The target was an Immunity protein 30 domain-containing protein from Clostridia, possibly represented here by a single domain. The site consisted of helices rich in acidic and aromatic residues, together with nearby loops and the N-terminal segment.

Target sequence: MVKPISYISYGENEKKIIKAGIVEIRKVLMGNDKNKKRSLLFALDWFMDPYFKQDISDIHNELVELLQTVVISSTDDDVSEDALQLLCDYEWPPFEILEKNINRVSQRLKPDVLYAVNMDKEI

The starting binder was an antibody Fv: VH: QVQLVQSGAEVKKPGSSVKVSCKASGYPLTSPSISWVRQAPGQGLEWIGGINAFRDIINYNAKFQGRVTITVDKSTTTAYMELSSLRSEDTAVYFCARNGKLSSPGLMPVWGQGTTVTVSS VL: DIQMTQSPSSLSASVGDRVTITCKASQSIDNFLAWYQQKPGKAPKFLIYALGFRGSGVPDRFSGSGSGTDFTLTISSLQPEDFATYFCQQLFSYPFTFGQGTKLEIK

Structure prediction before any mutation:
């Protein structure tokens, strides 16, 4: 049986939140709704990918810090893993928040976080 | 600018295998995820499978499951697609493409040049 | 598997014409559809994804519309370089199937 891989719906609502800026993004990602968080992270993929040339320079530094905070603070490994994938796909160390808080990361994700904070070595 | 450069054309006999490479270069890629597509002469595009290198997840089109193996060497940023038990119907141009990662794993914004595989009848 | 059906299979048009190509999905794919252009002997080129994300250097004369099962690619004023084969692709679920293509030829 083939299961849909794109089950997380996202669209114009998520684009509005991202264009509204870092305050609105933080409200969603630090909130309590798993599906809203994942939808916003899926939309952020398009904004962070350089191929699509979305100008996020005004929020970029704060977004990278926020995504690290999501990795270490979310109680949902799917949300943490989505945020970590965005960092690994589009950003480069140092990831200071991850480094300082590695012990807060779930056992399942800890190897992936260790990879992320060290990927500037021997790449 | 991201580029995907594929290995050269192959002529194969029925029953053999072919392994096509796809090297990513240019703009920094830290977690290369690659899809493979083929196009038989005069026909449309057929999605073979794809790999998310970050999550180590591989998805195959069930039509090819059991005959195809997709791998990535992260240290060389090179993806591979191996197709076994070749038949004349496998004659096609094989493309690799950078796929979308988190949100759109099947989207292909950047394509390799294609590798022609000819299976003699 | 989700079947993607394009219409027409081929189309003759003149420079300056407005051209529409449709793509129908066998089930709802929400807005997860992409369009590609392919010229003979070349790899496909990404044109447009739903939600307004465009391929690099894709001119404004290309636009996409639709959701659910029915999607349309429009070229508002056909240029000589637009004669090619066009494919849609659903991105909703594996396998990420393509439509059979629409060949756009000079009249």
């Amino acid at each position: 049986m083939v299961k849909p891989i794109s089950y997380i719906s996202y669209g114009e609502n998520e684009k509005k939140i991202i264009k509204a800026g870092i305050v609105e993004i933080r409200k969603v990602l630090m909130g309590n709704d798993k599906n809203k968080k994942r939808s916003l992270l899926f939309a952020l993929d398009w904004f962070m990918d350089p191929y699509f040339k979305q100008d996020i320079s005004d929020i970029h530094n704060e977004l990278v810090e926020l995504l690290q905070t999501v990795v270490i603070s979310s109680t949902d490994d799917d949300v943490s893993e989505d945020a970590l994938q965005l960092l690994c796909d589009y950003e480069w160390p140092p990831f200071e928040i991850l480094e300082k808080n590695i012990n807060r990361v779930s056992q399942r994700l800890k190897p992936d976080v260790l990879y992320a904070v060290n990927m500037d070595k021997e790449i | 600018q991201v580029q995907l450069v594929q290995s050269g054309a192959e002529v194969k006999k029925p029953g053999s295998s072919v392994k096509v490479s796809c090297k990513a270069s240019g703009y920094p890629l830290t977690s290369p995820s690659i899809s493979w597509v083929r196009q038989a002469p005069g026909q449309g595009l057929e999605w073979i499978g794809g790999i998310n290198a970050f999550r180590d997840i591989i998805n195959y089109n069930a039509k090819f499951q059991g005959r195809v193996t997709i791998t990535v060497d992260k240290s060389t940023t090179t993806a591979y697609m191996e197709l076994s038990s070749l038949r004349s119907e496998d004659t096609a141009v094989y493309f690799c493409a950078r796929n979308g990662k988190l949100s759109s794993p099947g989207l292909m914004p950047v394509w390799g040049q294609g590798t022609t595989v000819t299976v003699s009848s | 598997d989700i079947q993607m059906t394009q219409s027409p299979s081929s189309l003759s048009a003149s420079v300056g014409d407005r051209v529409t190509i449709t793509c129908k999905a066998s089930q709802s794919i929400d807005n997860f559809l992409a369009w590609y252009q392919q010229k003979p002997g070349k790899a496909p080129k990404f044109l447009i994804y739903a939600l307004g994300f465009r391929g690099s250097g894709v001119p404004d004369r290309f636009s996409g519309s639709g959701s659910g099962t029915d999607f349309t690619l429009t070229i508002s004023s056909l240029q000589p370089e637009d004669f090619a084969t066009y494919f849609c692709q659903q991105l909703f679920s594996y396998p990420f199937t393509f439509g059979q293509g629409t060949k756009l030829e000079i009249k």

All structures and outcomes were computational predictions, and none was checked by experiment. Numbering is sequential along each chain. H: and L: mark the binder's heavy and light chains, and unprefixed residues belong to the target. Each trial was built on, and compared with, the best design so far, called the incumbent.

In trial 1, H:R98G/L:L51G lowered predicted affinity sharply. H:R98, at the base of CDR-H3, had formed a salt bridge with D49, whereas L:L51 in CDR-L2 had only grazed Y10. The variant could not be placed reliably on the target. Loss of the charge pair was a plausible cause, although either glycine could also have loosened its loop.

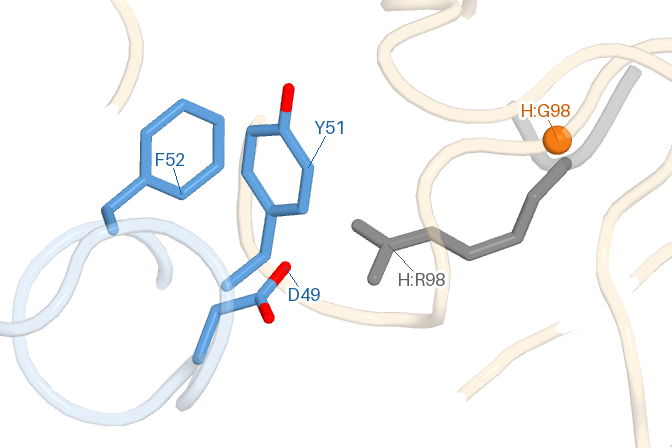
H:R98G is overlaid on the earlier design's pose, with the old side chain in gray, the new residue in orange and target residues D49, Y51 and F52 in blue. In every panel, a dashed line is a polar contact in that particular model; only those that persist from model to model count as bonds in the text.

Trial 2, H:F54N/H:S103T, was predicted to be very harmful. H:F54 in CDR-H2 had rested against L84, Q85 and C88, while H:S103 in CDR-H3 had fitted among Y10, F42 and D45, hydrogen-bonding to D45 and W46. No dependable complex emerged. Removal of an aromatic surface or crowding by threonine's extra methyl group might have been responsible.

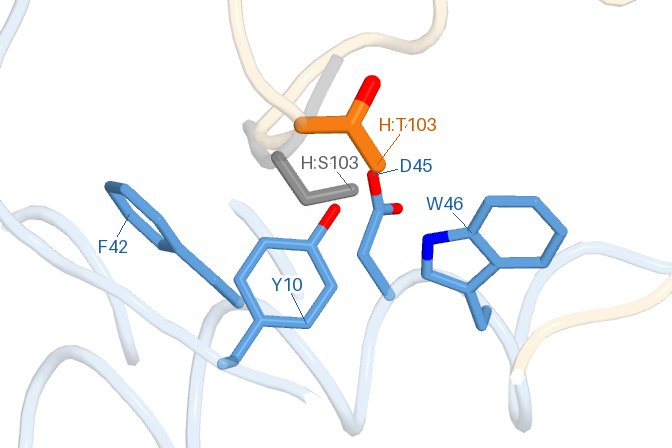
H:S103T is shown with Y10, F42, D45 and W46.

With L:F53M in trial 3, predicted affinity rose. The CDR-L2 phenylalanine had lain against K15 and W46; methionine kept W46 and exchanged K15 for Y10. L:F32 also shifted from S6 to Y7. A flexible hydrophobic side chain may have followed these aromatic surfaces better than a rigid ring. This variant became the incumbent.

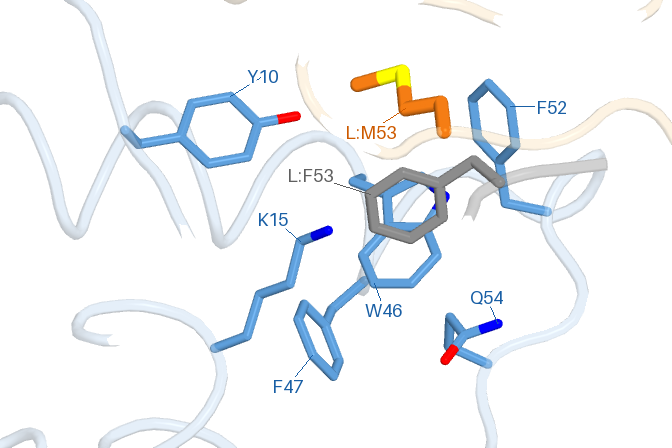
L:F53M is shown with Y10, K15, W46 and F52.

Trial 4 introduced H:K101N/L:L91A, which was predicted to be helpful. In CDR-H3, H:K101 had simply leaned on Y90, whereas asparagine contacted both D89 and Y90 and hydrogen-bonded to the latter. In CDR-L3, L:L91A gave up a backbone hydrogen bond to Y7 and only brushed I5, but neighboring L:F92 gained a backbone-to-backbone hydrogen bond with I5. Either new bond could have contributed, and both substitutions were carried forward in the new incumbent.

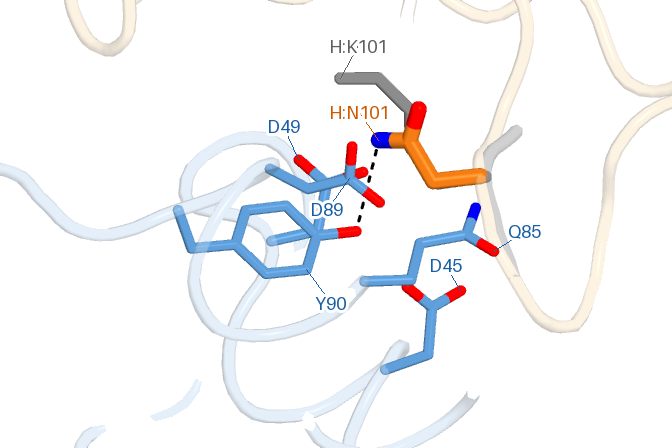
H:K101N is shown with D45, D49, Q85, D89 and Y90.

Predicted affinity fell steeply with H:S104F/L:S93I in trial 5. H:S104 in CDR-H3 had scarcely reached D45, and phenylalanine pressed against D45, D49 and F52. L:S93I in CDR-L3 stayed peripheral. H:N101 lost its hold on Y90 and hydrogen-bonded to D89 instead. A bulky ring beside two carboxylates may have disturbed this polar region, though the substitutions were not tested separately.

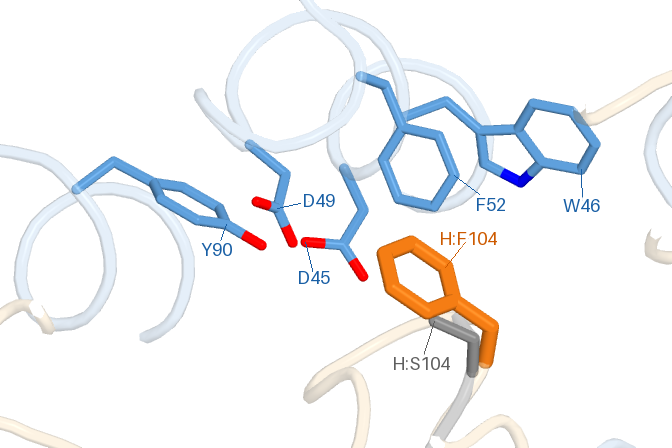
H:S104F is shown with D45, W46, D49, F52 and Y90.

In trial 6, H:S103I/L:F92V was predicted to be strongly harmful. Isoleucine retained the backbone hydrogen bond to D45 but, lacking a hydroxyl, lost serine's side-chain bonds to D45 and the F42 backbone. L:F92V traded contact with P4 and the backbone bond with I5 for contact with Y7, and H:N101 no longer packed against Y90. New packing elsewhere apparently did not compensate for the missing hydrogen bonds.

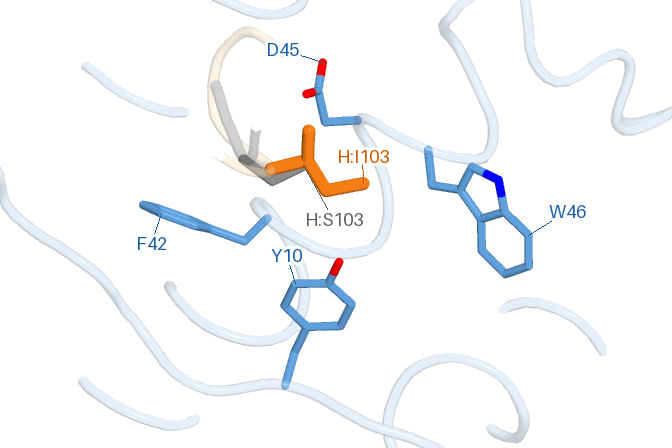
H:S103I is shown with Y10, F42, D45 and W46.

Trial 7 made the single substitution H:G100R, and predicted affinity fell. The CDR-H3 glycine had made no consistent contact; arginine lay against D45 and W46 and formed salt bridges with D45 and D49. However, H:N101 lost Y90, and H:L102 lost its backbone hydrogen bond to D45. Complementary charge seemed to be worth less here than the interactions it displaced, and the loop may also have needed glycine's flexibility.

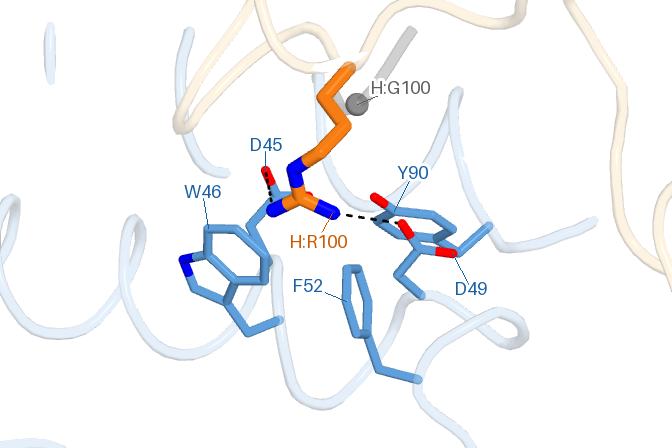
H:G100R is shown with D45, W46, D49, F52 and Y90.

H:T30I/H:S104K, in trial 8, was predicted to be harmful. H:T30I in CDR-H1 kept its contact with W92 and added M119. Lysine turned a marginal position into a heavily engaged one, pairing with D45 and D49, touching W46 and F52, and hydrogen-bonding to Y90 and the D45 backbone. Meanwhile H:N101 lost D89 and Y90. Both larger residues tried in place of H:S104 thus coincided with disruption of H:N101, suggesting competition for space, although each came with a second substitution.

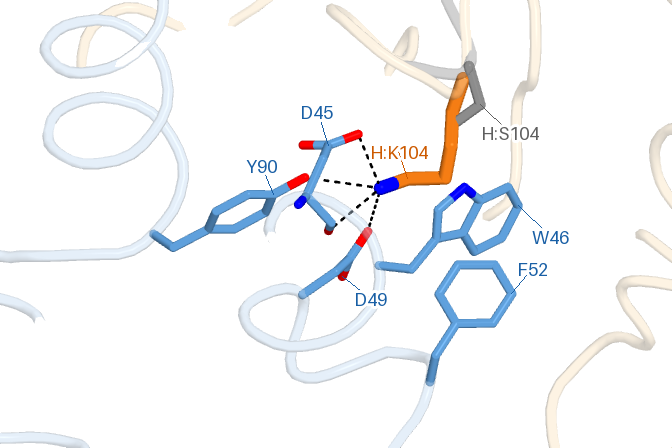
H:S104K is shown with D45, W46, D49, F52 and Y90.

In trial 9, H:P109D produced a large fall in predicted affinity. Like the CDR-H3 proline, aspartate rested on Y51, and it also made a backbone hydrogen bond there, but it brought a negative charge close to D49. H:N101 lost Y90, and H:S103 lost its bond to the F42 backbone. Repulsion, perhaps with the loss of proline's rigidity, probably unsettled the loop.

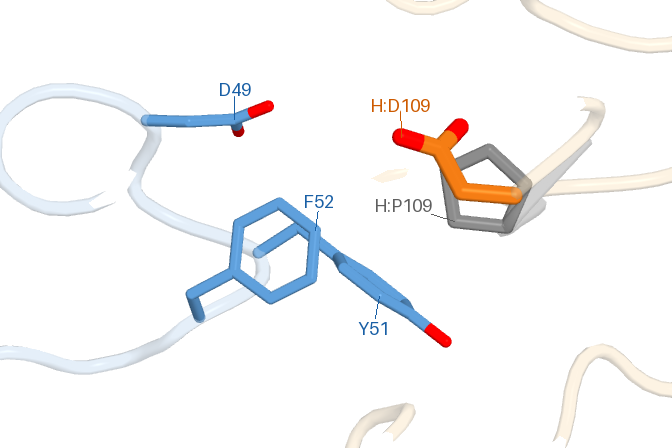
H:P109D is shown with D49, Y51 and F52.

Trial 10 tested L:F96L, and predicted affinity declined. The CDR-L3 ring had packed against I5, which the smaller leucine hardly reached. The bond from H:S103 to the F42 backbone also disappeared. Phenylalanine's size appeared to help hold the target's N-terminal segment.

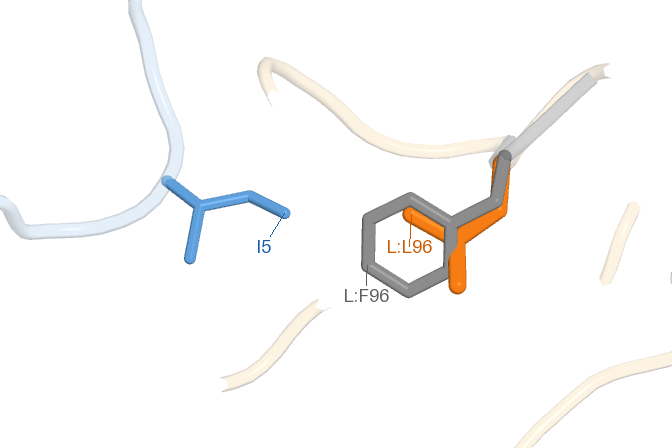
L:F96L is shown with I5.

For trial 11, H:L102I/L:P95I was predicted to be highly harmful. H:L102 in CDR-H3 had nestled among L41, F42, D45, D82, Q85 and L86. Isoleucine lost L41, D82 and the backbone hydrogen bond to D45, suggesting that branching nearer the backbone suited this pocket poorly. L:P95I had no stable target contact before or after, but removing proline could have reshaped CDR-L3.

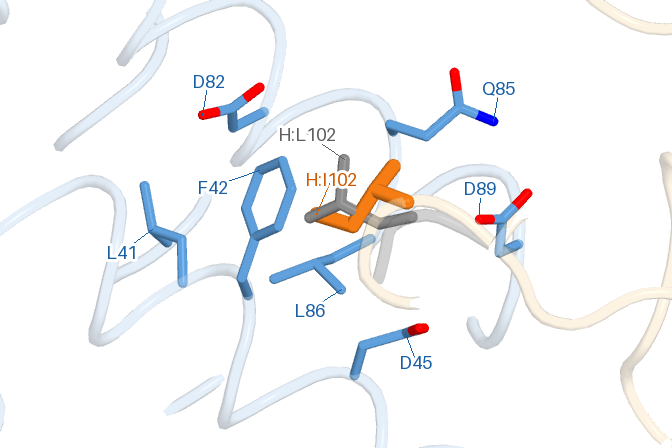
H:L102I is shown with L41, F42, D45, D82, Q85 and L86.

With H:R98Y/L:S56T in trial 12, predicted affinity dropped sharply. Tyrosine removed the charge that had paired H:R98 with D49. L:S56 in CDR-L2 had lain against Y51, with hydrogen bonds to Y51 and K53. The variant's placement was too uncertain to assign new contacts. The resemblance to trial 1 pointed to the salt bridge, although H:R98 was never changed alone.

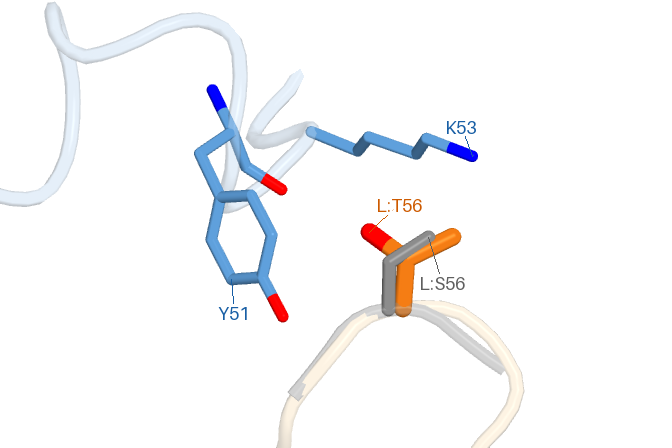
L:S56T is overlaid on the earlier design's pose beside Y51 and K53.

Trial 13 combined H:S31N/H:N101A and was predicted to be very harmful. H:S31N gave a previously unengaged CDR-H1 position a hydrogen bond to Y115. H:N101A removed the hydrogen bond to Y90 and left only glancing contacts with D45, Q85, D89 and Y90. Loss of the H:N101 amide was the likelier cause.

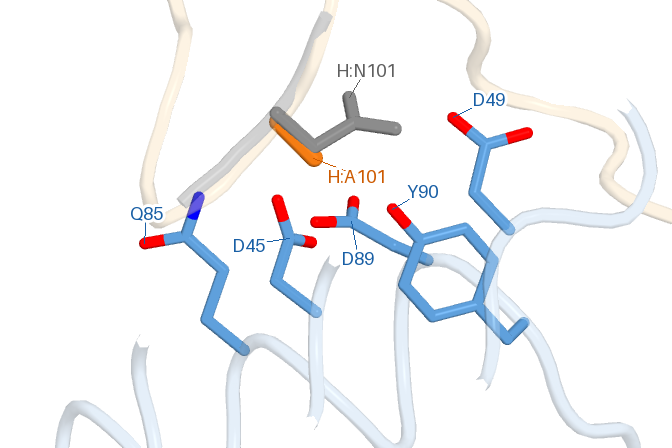
H:N101A is shown with D45, D49, Q85, D89 and Y90.

In trial 14, L:G52Q/L:F92N greatly lowered predicted affinity. L:G52 in CDR-L2 had lacked a lasting contact, and glutamine merely skimmed E12 and K15. L:F92N lost the packing against P4 and the backbone bond with I5, only brushing P4 and Y7. As in trial 6, the ring may have been needed to position that backbone, though neither trial isolated it.

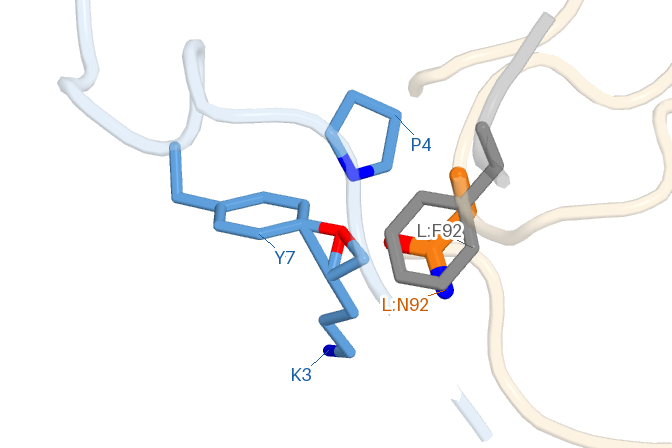
L:F92N is shown with K3, P4 and Y7.

The best design was therefore the incumbent from trial 4, carrying H:K101N/L:F53M/L:L91A. Its predicted affinity was far above that of the starting design, and its interface was modelled with confidence.

Final sequence: VH: QVQLVQSGAEVKKPGSSVKVSCKASGYPLTSPSISWVRQAPGQGLEWIGGINAFRDIINYNAKFQGRVTITVDKSTTTAYMELSSLRSEDTAVYFCARNGNLSSPGLMPVWGQGTTVTVSS VL: DIQMTQSPSSLSASVGDRVTITCKASQSIDNFLAWYQQKPGKAPKFLIYALGMRGSGVPDRFSGSGSGTDFTLTISSLQPEDFATYFCQQAFSYPFTFGQGTKLEIK

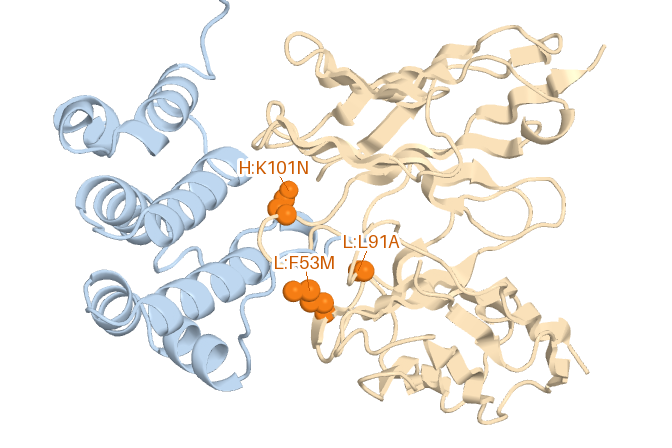
The final complex is shown with the target in pale blue, the binder in pale orange and the side chains of H:K101N/L:F53M/L:L91A as orange spheres.

Overall, the predictions favored a closely fitted CDR-H3: leucine at H:102 in the pocket lined by L41, F42 and L86, a small hydroxyl at H:103 for D45 and the F42 backbone, an amide at H:101 for Y90, arginine at H:98 opposite D49, and proline at H:109 against Y51. Around this core they favored a flexible hydrophobic residue at L:53 beside W46, and aromatic rings at L:92 and L:96 for P4 and I5, and possibly at H:54 for L84 and C88. Of these preferences, only those at H:109, L:53 and L:96 rested on single substitutions. The predictions disfavored negative charge near D49, β-branched residues at H:102 or H:103, and large side chains at H:100 or H:104, even positive ones. Added contacts did not raise predicted affinity when they came at the expense of the existing hydrogen bonds to D45 and Y90.